# Side-Chain Swaps on a Three-Helix Minibinder for a TetR-Family Regulator

The target is a transcriptional regulator of the TetR family from *Streptococcus sobrinus*; the sequence shown may be one domain of it.

Target sequence: MTLDIRQEIEEALFDLLAVRKSLKTISIAELSEHAQVSRRTFYRYYTSKERVLTAYIDRLLDNYFRQIQTIELTDFENIICFFMDYWTKEAERMKVLQEAELLGLVPNRFYKSLTKFRDIIVNTPWHPDNQDSKQLIYDSRYLVGGLYSILDEWLRCDYPEMDVEEITRLALKASRRMR

Starting minibinder, 66 residues: DDDDDDDDERRREARQFLLGMAKTIVAFYANDSEEDRQAARRMLQYFERLANDDDFLDAFADDDDD

Structure prediction before any mutation:
Amino acid sequence: MTLDIRQEIEEALFDLLAVRKSLKTISIAELSEHAQVSRRTFYRYYTSKERVLTAYIDRLLDNYFRQIQTIELTDFENIICFFMDYWTKEAERMKVLQEAELLGLVPNRFYKSLTKFRDIIVNTPWHPDNQDSKQLIYDSRYLVGGLYSILDEWLRCDYPEMDVEEITRLALKASRRMR
Amino acid sequence: DDDDDDDDERRREARQFLLGMAKTIVAFYANDSEEDRQAARRMLQYFERLANDDDFLDAFADDDDD
Repeated sequence: MTLDIRQEIEEALFDLLAVRKSLKTISIAELSEHAQVSRRTFYRYYTSKERVLTAYIDRLLDNYFRQIQTIELTDFENIICFFMDYWTKEAERMKVLQEAELLGLVPNRFYKSLTKFRDIIVNTPWHPDNQDSKQLIYDSRYLVGGLYSILDEWLRCDYPEMDVEEITRLALKASRRMR
Repeated sequence: DDDDDDDDERRREARQFLLGMAKTIVAFYANDSEEDRQAARRMLQYFERLANDDDFLDAFADDDDD
């Protein structure tokens, strides 16, 4: 019921992106008008329209990192199921991003976050048998990149007809084969 | 006063970020062998110790240049 100006601007941007399929063609004047705010009000909350998207993605990532802490690390497949369940809940907006050629922002924000951990990972005595800690970084890029690529294919070719349970099963099967 | 609340929130966010990313990066090792699963658990325990170190969290949060 209570309106949130940030949420109204975010919804307006996604409404316009769904039609225009290009961020560049959307002016801040149009975005502000659709959100029913002045340009001055828009700039009080965001420095740019691009920041509206990255703020949305960062909020999703913060929530992802909070929720994954509840997943028991007893089975690799629990992580994949969580990843697929989490991101497919955003499928409608992910489809809008995919059609505007902006879906890549999602994994790129994740990779930027991973870079912050690189020095910690590289310098951590993570395994008593002196395994190369850089392997964790490349394994993470492989897994995350592959899962986002699977989401991209699903959004492009099989969404919404193929349901979440089926694409999750395909993601699990692909992940097992690549081990 | 507001600075103290911002520091606590910043630490909470940094802690969530550190622990969530750590769990994600060790995910490959959950399936390979019991040894690898135990190594992944030890890595998570190490990150949990870092996540309880306020000096580390303050430095980690301040390193964000973007």

Every structure, contact and effect on binding described here comes from a structure prediction model, and none has been measured in a laboratory.

## The middle of helix 1 and its neighbours

The first variant carries two swaps in binder helix 1, M21F and F28M. In the starting design, which serves as the first reference, M21 sits among the target's F65, F110, S113, L114 and F117, while F28 touches the target's F76 and L143. The variant ranks better, and both swaps carry forward. The binder's pose shifts: F21 now meets L114, L136 and S140, and M28 keeps only F76. An aromatic ring at 21 probably suits this greasy surface, but the swaps arrive together, so neither can claim the gain.

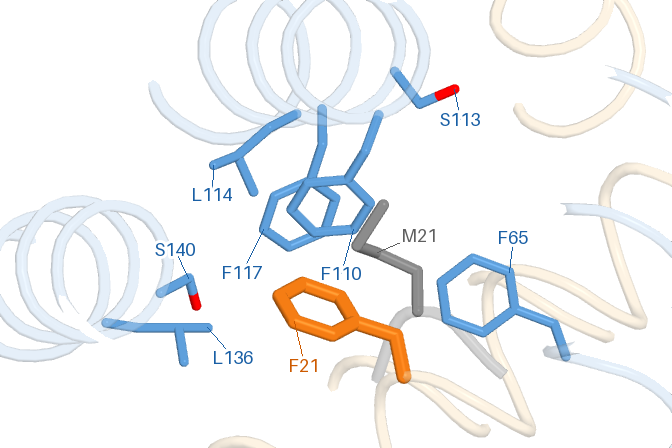
Close-up of M21F, with the old side chain in gray, the new one in orange and target residues F65, F110, S113, L114, F117, L136 and S140 in blue. In every panel, a dashed line is a polar contact in that particular model; the text counts only contacts that most of the models share.

Another variant makes four swaps: G20M, N31I, F47W and A61I. On the binder, G20 (helix 1) lies at the fringe of the target's F65, I68 and Q69, and N31, in the loop after that helix, is just as marginal to D75 and F76. F47 (helix 2) rests against F117 and L136, and A61 (helix 3) has no lasting target contact. This variant is less likely to bind, by the model, so the reference stands. None of the four new side chains is placed reliably, so the contacts cannot explain the result. Added bulk may be hard to fit, but the bundle does not show where.

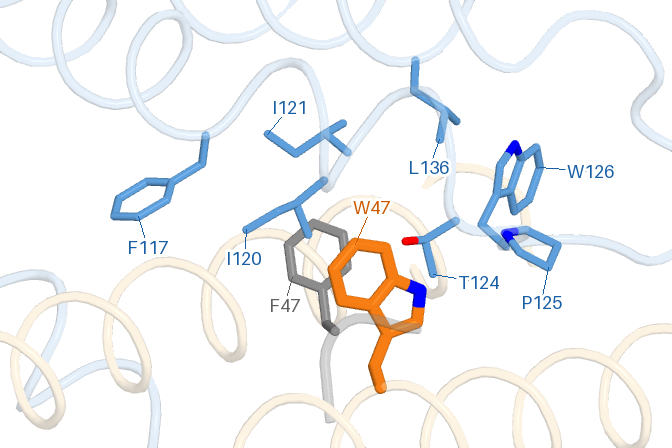
Close-up of F47W, with target residues F117, I120, I121, T124, P125, W126 and L136.

## The D62 corner and the aromatic patch

The next pair is E13M in helix 1 and Y46K in helix 2. The binder's E13 sits close to the target's D62, negative facing negative, and Y46 touches F117, I121 and W126. Together the swaps are predicted to improve binding, and both are kept. M13 now rests against D62, K46 hydrogen-bonds to N130 and S133, and the binder's Q16 gains hydrogen bonds to D62. Removing a like-charge clash at 13 is a likely contributor, though Y46K may share the credit.

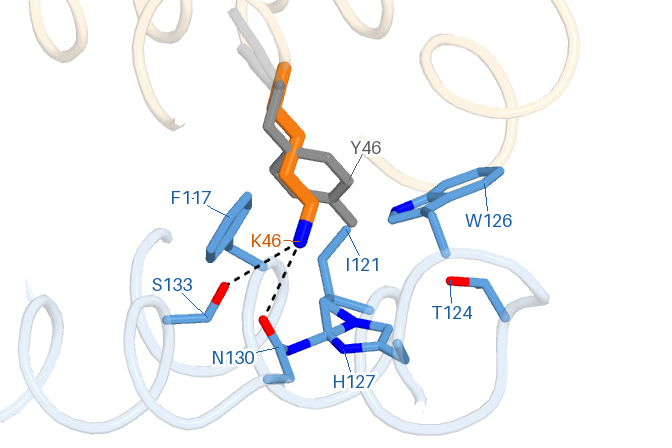
Close-up of Y46K, with target residues F117, I121, T124, W126, H127, N130 and S133.

F17S is a single swap in helix 1. F17 of the binder touches the target's F65, F110 and S113. By the score, the variant is far inferior, and F17 stays in the reference. The model finds no reliable position for S17, so there are no new contacts to read. The likely reason is that a small polar side chain cannot replace a large aromatic one beside F65 and F110. With nothing else changed, the predicted loss belongs to this swap.

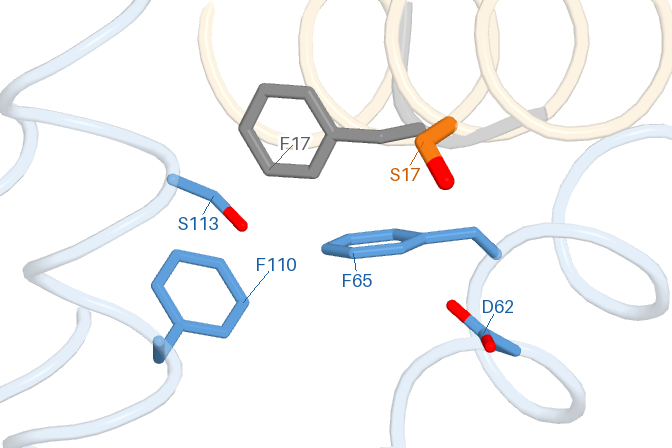
Close-up of F17S, with target residues D62, F65, F110 and S113.

The same position changes again in M13I plus F17N. M13 rests against the target's D62, and F17 has the contacts just described. The pair is expected to hurt binding, and the reference is unchanged. I13 only grazes D62. N17 hydrogen-bonds to D62 and still touches F65, but loses F110 and S113; the binder's R12 also loses its salt bridge with D62. A polar asparagine probably recovers only part of what the aromatic ring offers, although M13I may add to the loss.

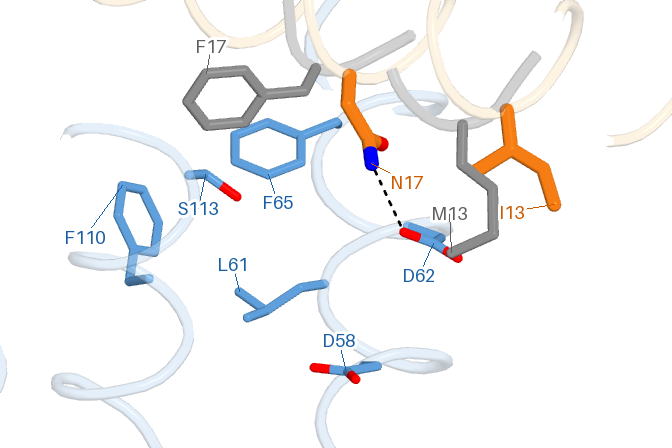
Close-up of F17N and M13I, with target residues D58, L61, D62, F65, F110 and S113.

F21L tests helix 1 one turn further along, where the binder's F21 touches the target's L114, L136 and S140. The model rates this variant far less likely to bind, and F21 stays. L21 holds on to L114 alone, while Q16 loses its hydrogen bonds to D62 and its contact with F65. Leucine is smaller than phenylalanine and has no ring, which probably explains the thinner contact. This is a lone swap, so the large predicted drop can be assigned to it.

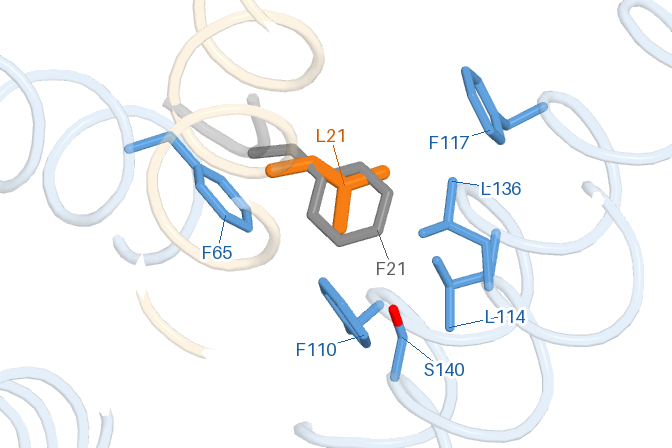
Close-up of F21L, with target residues F65, F110, L114, F117, L136 and S140.

Q16N is also made alone. The binder's Q16 hydrogen-bonds to the target's D62, including its backbone, and touches F65 and R66. The swap is expected to help, and N16 joins the reference. It hydrogen-bonds to both D62 and Q69 and keeps its contact with R66, while the binder's L19 regains Q69. Asparagine is shorter but carries the same amide group, so it probably preserves the polar match while engaging a second partner.

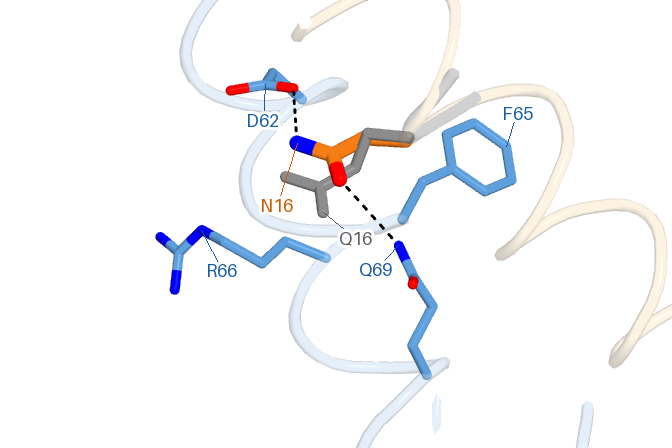
Close-up of Q16N, with target residues D62, F65, R66 and Q69.

## Helix 2 near H127, and the lysines

Two swaps fall in helix 2: E35S and R42A. The binder's E35 has no lasting target contact, whereas R42 forms a salt bridge with the target's D132. The variant ranks better than the reference, and both swaps are kept. S35 hydrogen-bonds to H127, and A42 touches nothing steadily. Elsewhere, F17 gains F117 and Y29 gains W126, while F21 loses L136. The new polar contact at 35 may outweigh the lost salt bridge, but the two effects cannot be separated.

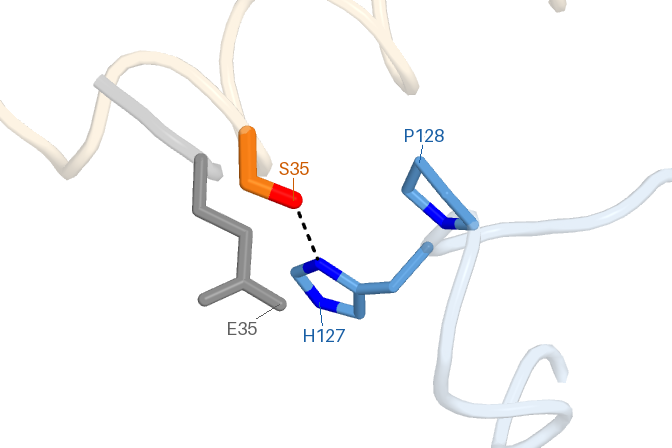
Close-up of E35S, with target residues H127 and P128.

K23E and K46P replace a lysine in helix 1 and another in helix 2. The binder's K23 hydrogen-bonds to the backbone of the target's I68, Q69 and I71 and lies against I68 and L73. K46 touches I120 and hydrogen-bonds to T124. The pair is predicted to impair binding, so both lysines remain. E23 keeps only its contact with I68, and P46 has no steady contact. Reversing the charge at 23 probably costs the backbone hydrogen bonds, but K46P could be responsible for part of the decline.

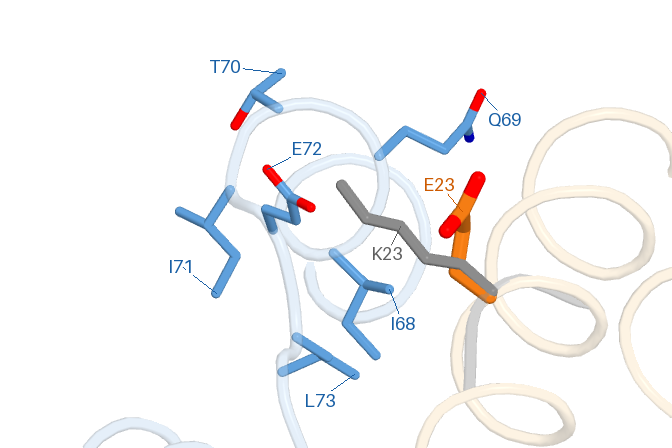
Close-up of K23E, with target residues I68, Q69, T70, I71, E72 and L73.

## Across all three helices and the loop after helix 1

One variant combines N16I, M43F, F47W and F60Y. The binder's N16 hydrogen-bonds to the target's D62 and Q69 and touches R66. M43 meets I121, T124 and L136, F47 meets I121, and F60 lies against K116 and F117. The combination is far less likely to bind, by the model, and none of it is kept. I16 touches D62, F65 and R66 but forms no hydrogen bond; F43 turns to W126; W47 and Y60 retain their predecessors' contacts. Losing the polar match at 16 is a plausible cause, though four swaps share the result.

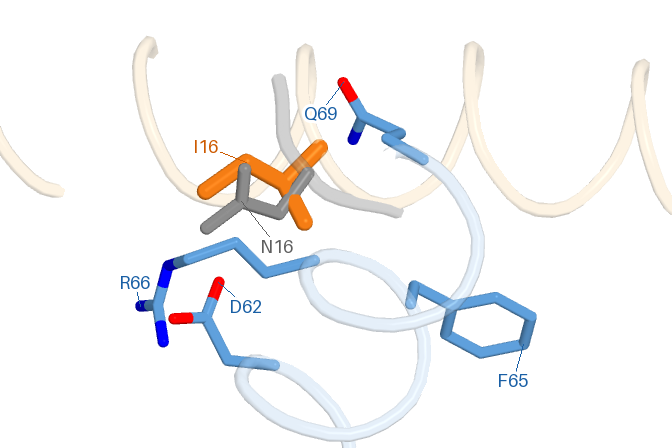
Close-up of N16I, with target residues D62, F65, R66 and Q69.

A30Y and D66S change the loop after helix 1 and the binder's last residue. A30 touches the target's D75, and D66 has no lasting contact. The variant ranks worse, and the reference holds. Y30 reaches T74 as well as D75, and S66 comes only marginally near R51. Meanwhile, K23 loses its contact with I68 and its hydrogen bond to that residue's backbone. The bulky ring may disturb this neighbouring anchor, but D66S could also contribute.

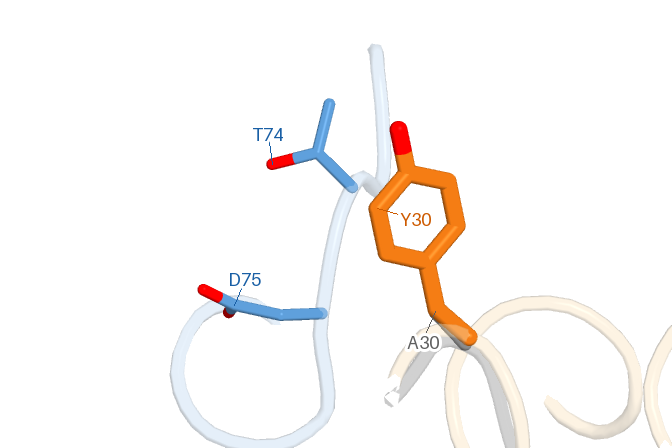
Close-up of A30Y, with target residues T74 and D75.

## Polar edges and greasy centres

D36Q and K46H both lie in helix 2. The binder's D36 hydrogen-bonds to the target's H127, while K46 touches I120 and hydrogen-bonds to T124. The predicted outcome is about level with the reference, which stays as it is. Q36 makes no steady contact, H46 only skims I120 and T124, and the binder's M28 and Y29 lose F76 and W126. These thinner contacts do not explain why the prediction holds up.

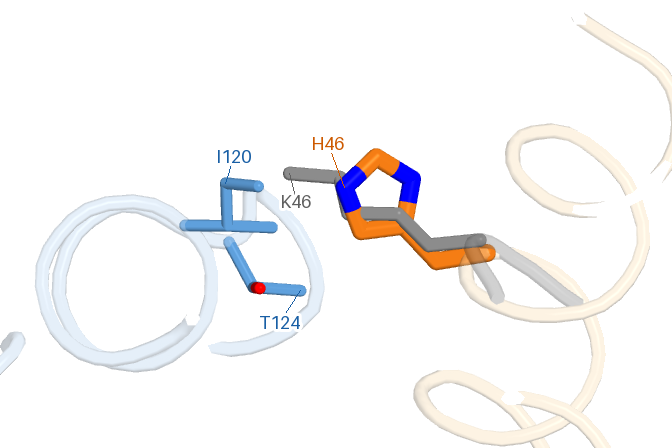
Close-up of K46H, with target residues I120 and T124.

D6N and T24I sit at opposite ends of helix 1. The binder's D6 forms a salt bridge with the target's R6, and T24 touches I79. Again the score barely separates variant and reference, and neither swap is kept. N6 has only a marginal contact with R6, while I24 rests against F65 and I68. The greasy contact gained at 24 may offset the charge pair lost at 6.

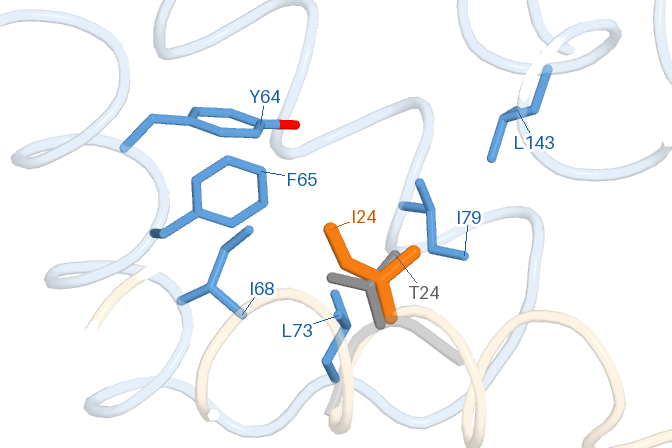
Close-up of T24I, with target residues Y64, F65, I68, L73, I79 and L143.

Four more swaps come together: M13F, S35A, A40V and F56R. The binder's M13 touches the target's D58 and D62, S35 hydrogen-bonds to H127, A40 grazes W126, and F56, in helix 3, lies against F117 and I120. The variant is far inferior by the score, and all four original residues stay. F13 keeps D58 and D62, A35 swaps its hydrogen bond for contact with P128, V40 meets W126, and R56 touches nothing steadily. A charged arginine probably suits the greasy surface of F117 and I120 poorly, but the other swaps may also matter.

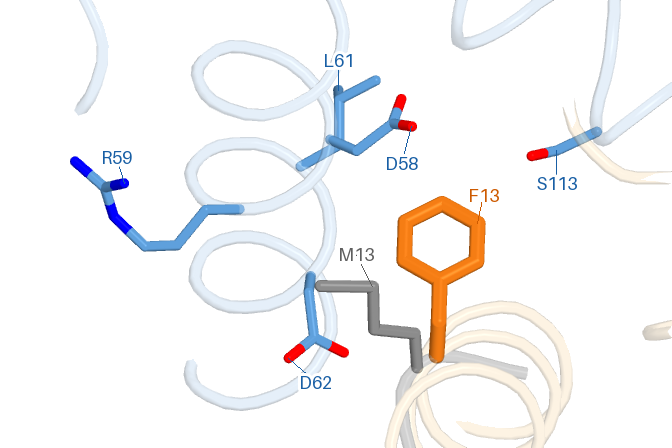
Close-up of M13F, with target residues D58, R59, L61, D62 and S113.

## From helix 1 to the end of the chain

T24I returns, now with D36E, A39G and D62A. The binder's T24 touches the target's I79, D36 hydrogen-bonds to H127, and A39 touches W126; the binder's own D62, in helix 3, has no lasting contact. This set is predicted to improve binding, and all four swaps enter the reference. I24 again rests against F65 and I68, E36 just reaches W126, G39 forms a backbone-to-backbone hydrogen bond with W126, and A62 remains without contact. Isoleucine plausibly suits its greasy neighbours, but T24I brought no net gain beside D6N, so it cannot take sole credit.

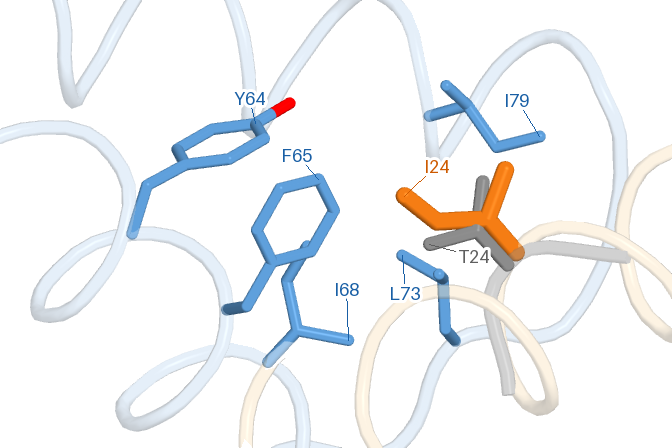
Close-up of T24I, with target residues Y64, F65, I68, L73 and I79.

L18A and D66R are paired next. The binder's L18 touches the target's F117, and D66 forms a salt bridge with R109. The variant is predicted to bind about as well as the reference, and neither swap is adopted. A18 still touches F117, R66 has no steady contact, and F60 gains S113 and a hydrogen bond from its backbone to K116. Arginine cannot form a salt bridge with R109, but the new contacts at F60 may compensate.

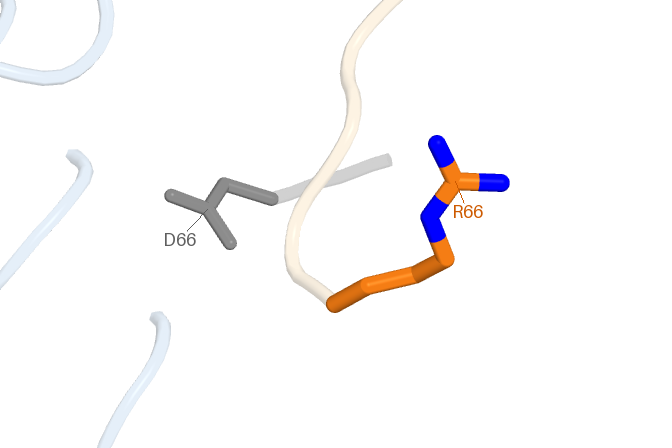
Close-up of D66R, with the old binder laid onto the new pose; no target residue is close enough to be drawn.

## The resulting design

The best design overall is therefore the reference carrying E13M, Q16N, M21F, T24I, F28M, E35S, D36E, A39G, R42A, Y46K and D62A. It ranks far better than the starting design, and its interface is predicted with confidence.

Best design: DDDDDDDDERRRMARNFLLGFAKIIVAMYANDSESERQGARAMLQKFERLANDDDFLDAFAADDDD

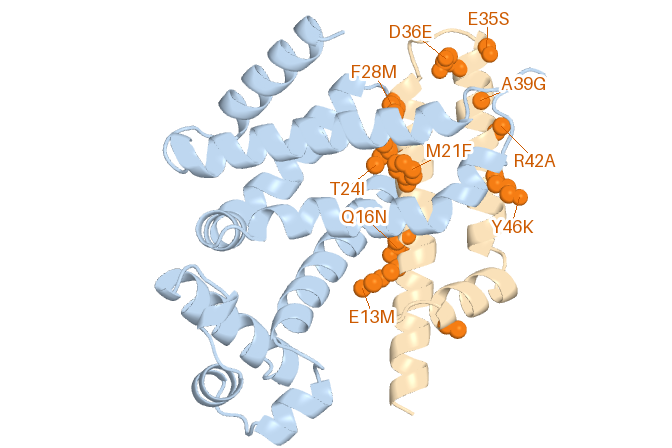
The whole final complex, with the target in pale blue, the binder in pale orange and the side chains that differ from the start as orange spheres.

## What this target wants from a binder

The predictions favor a binder whose first helix carries most of the interface. Positions 17 and 21 call for phenylalanine against the target's greasy patch around F65, F110, L114 and F117. Serine at 17 and leucine at 21 each fail badly in the model when tried alone.

Beside that patch, position 16 favors a short amide that can hydrogen-bond to D62 and Q69. Asparagine is predicted to beat glutamine there, while isoleucine appears only in a losing bundle. Position 13 seems to prefer methionine to an acid facing D62, although every swap there came with others. K23 is best left as lysine, since its hydrogen bonds reach the target's backbone. Isoleucine at 24 looks acceptable and perhaps helpful.

Helix 2 appears to want a small polar residue at 35, near H127, and greasy side chains at 43 and 47, near I121. Position 46 is less certain: lysine and histidine score alike in context, while proline appears only in a weaker pair. In helix 3, F56 and F60 supply further greasy contact with F117.

The predictions advise against polar replacements in the aromatic patch, negative charge near D62 and extra bulk in the loop at 30. Wherever swaps were made together, these preferences remain tentative until each is tested alone.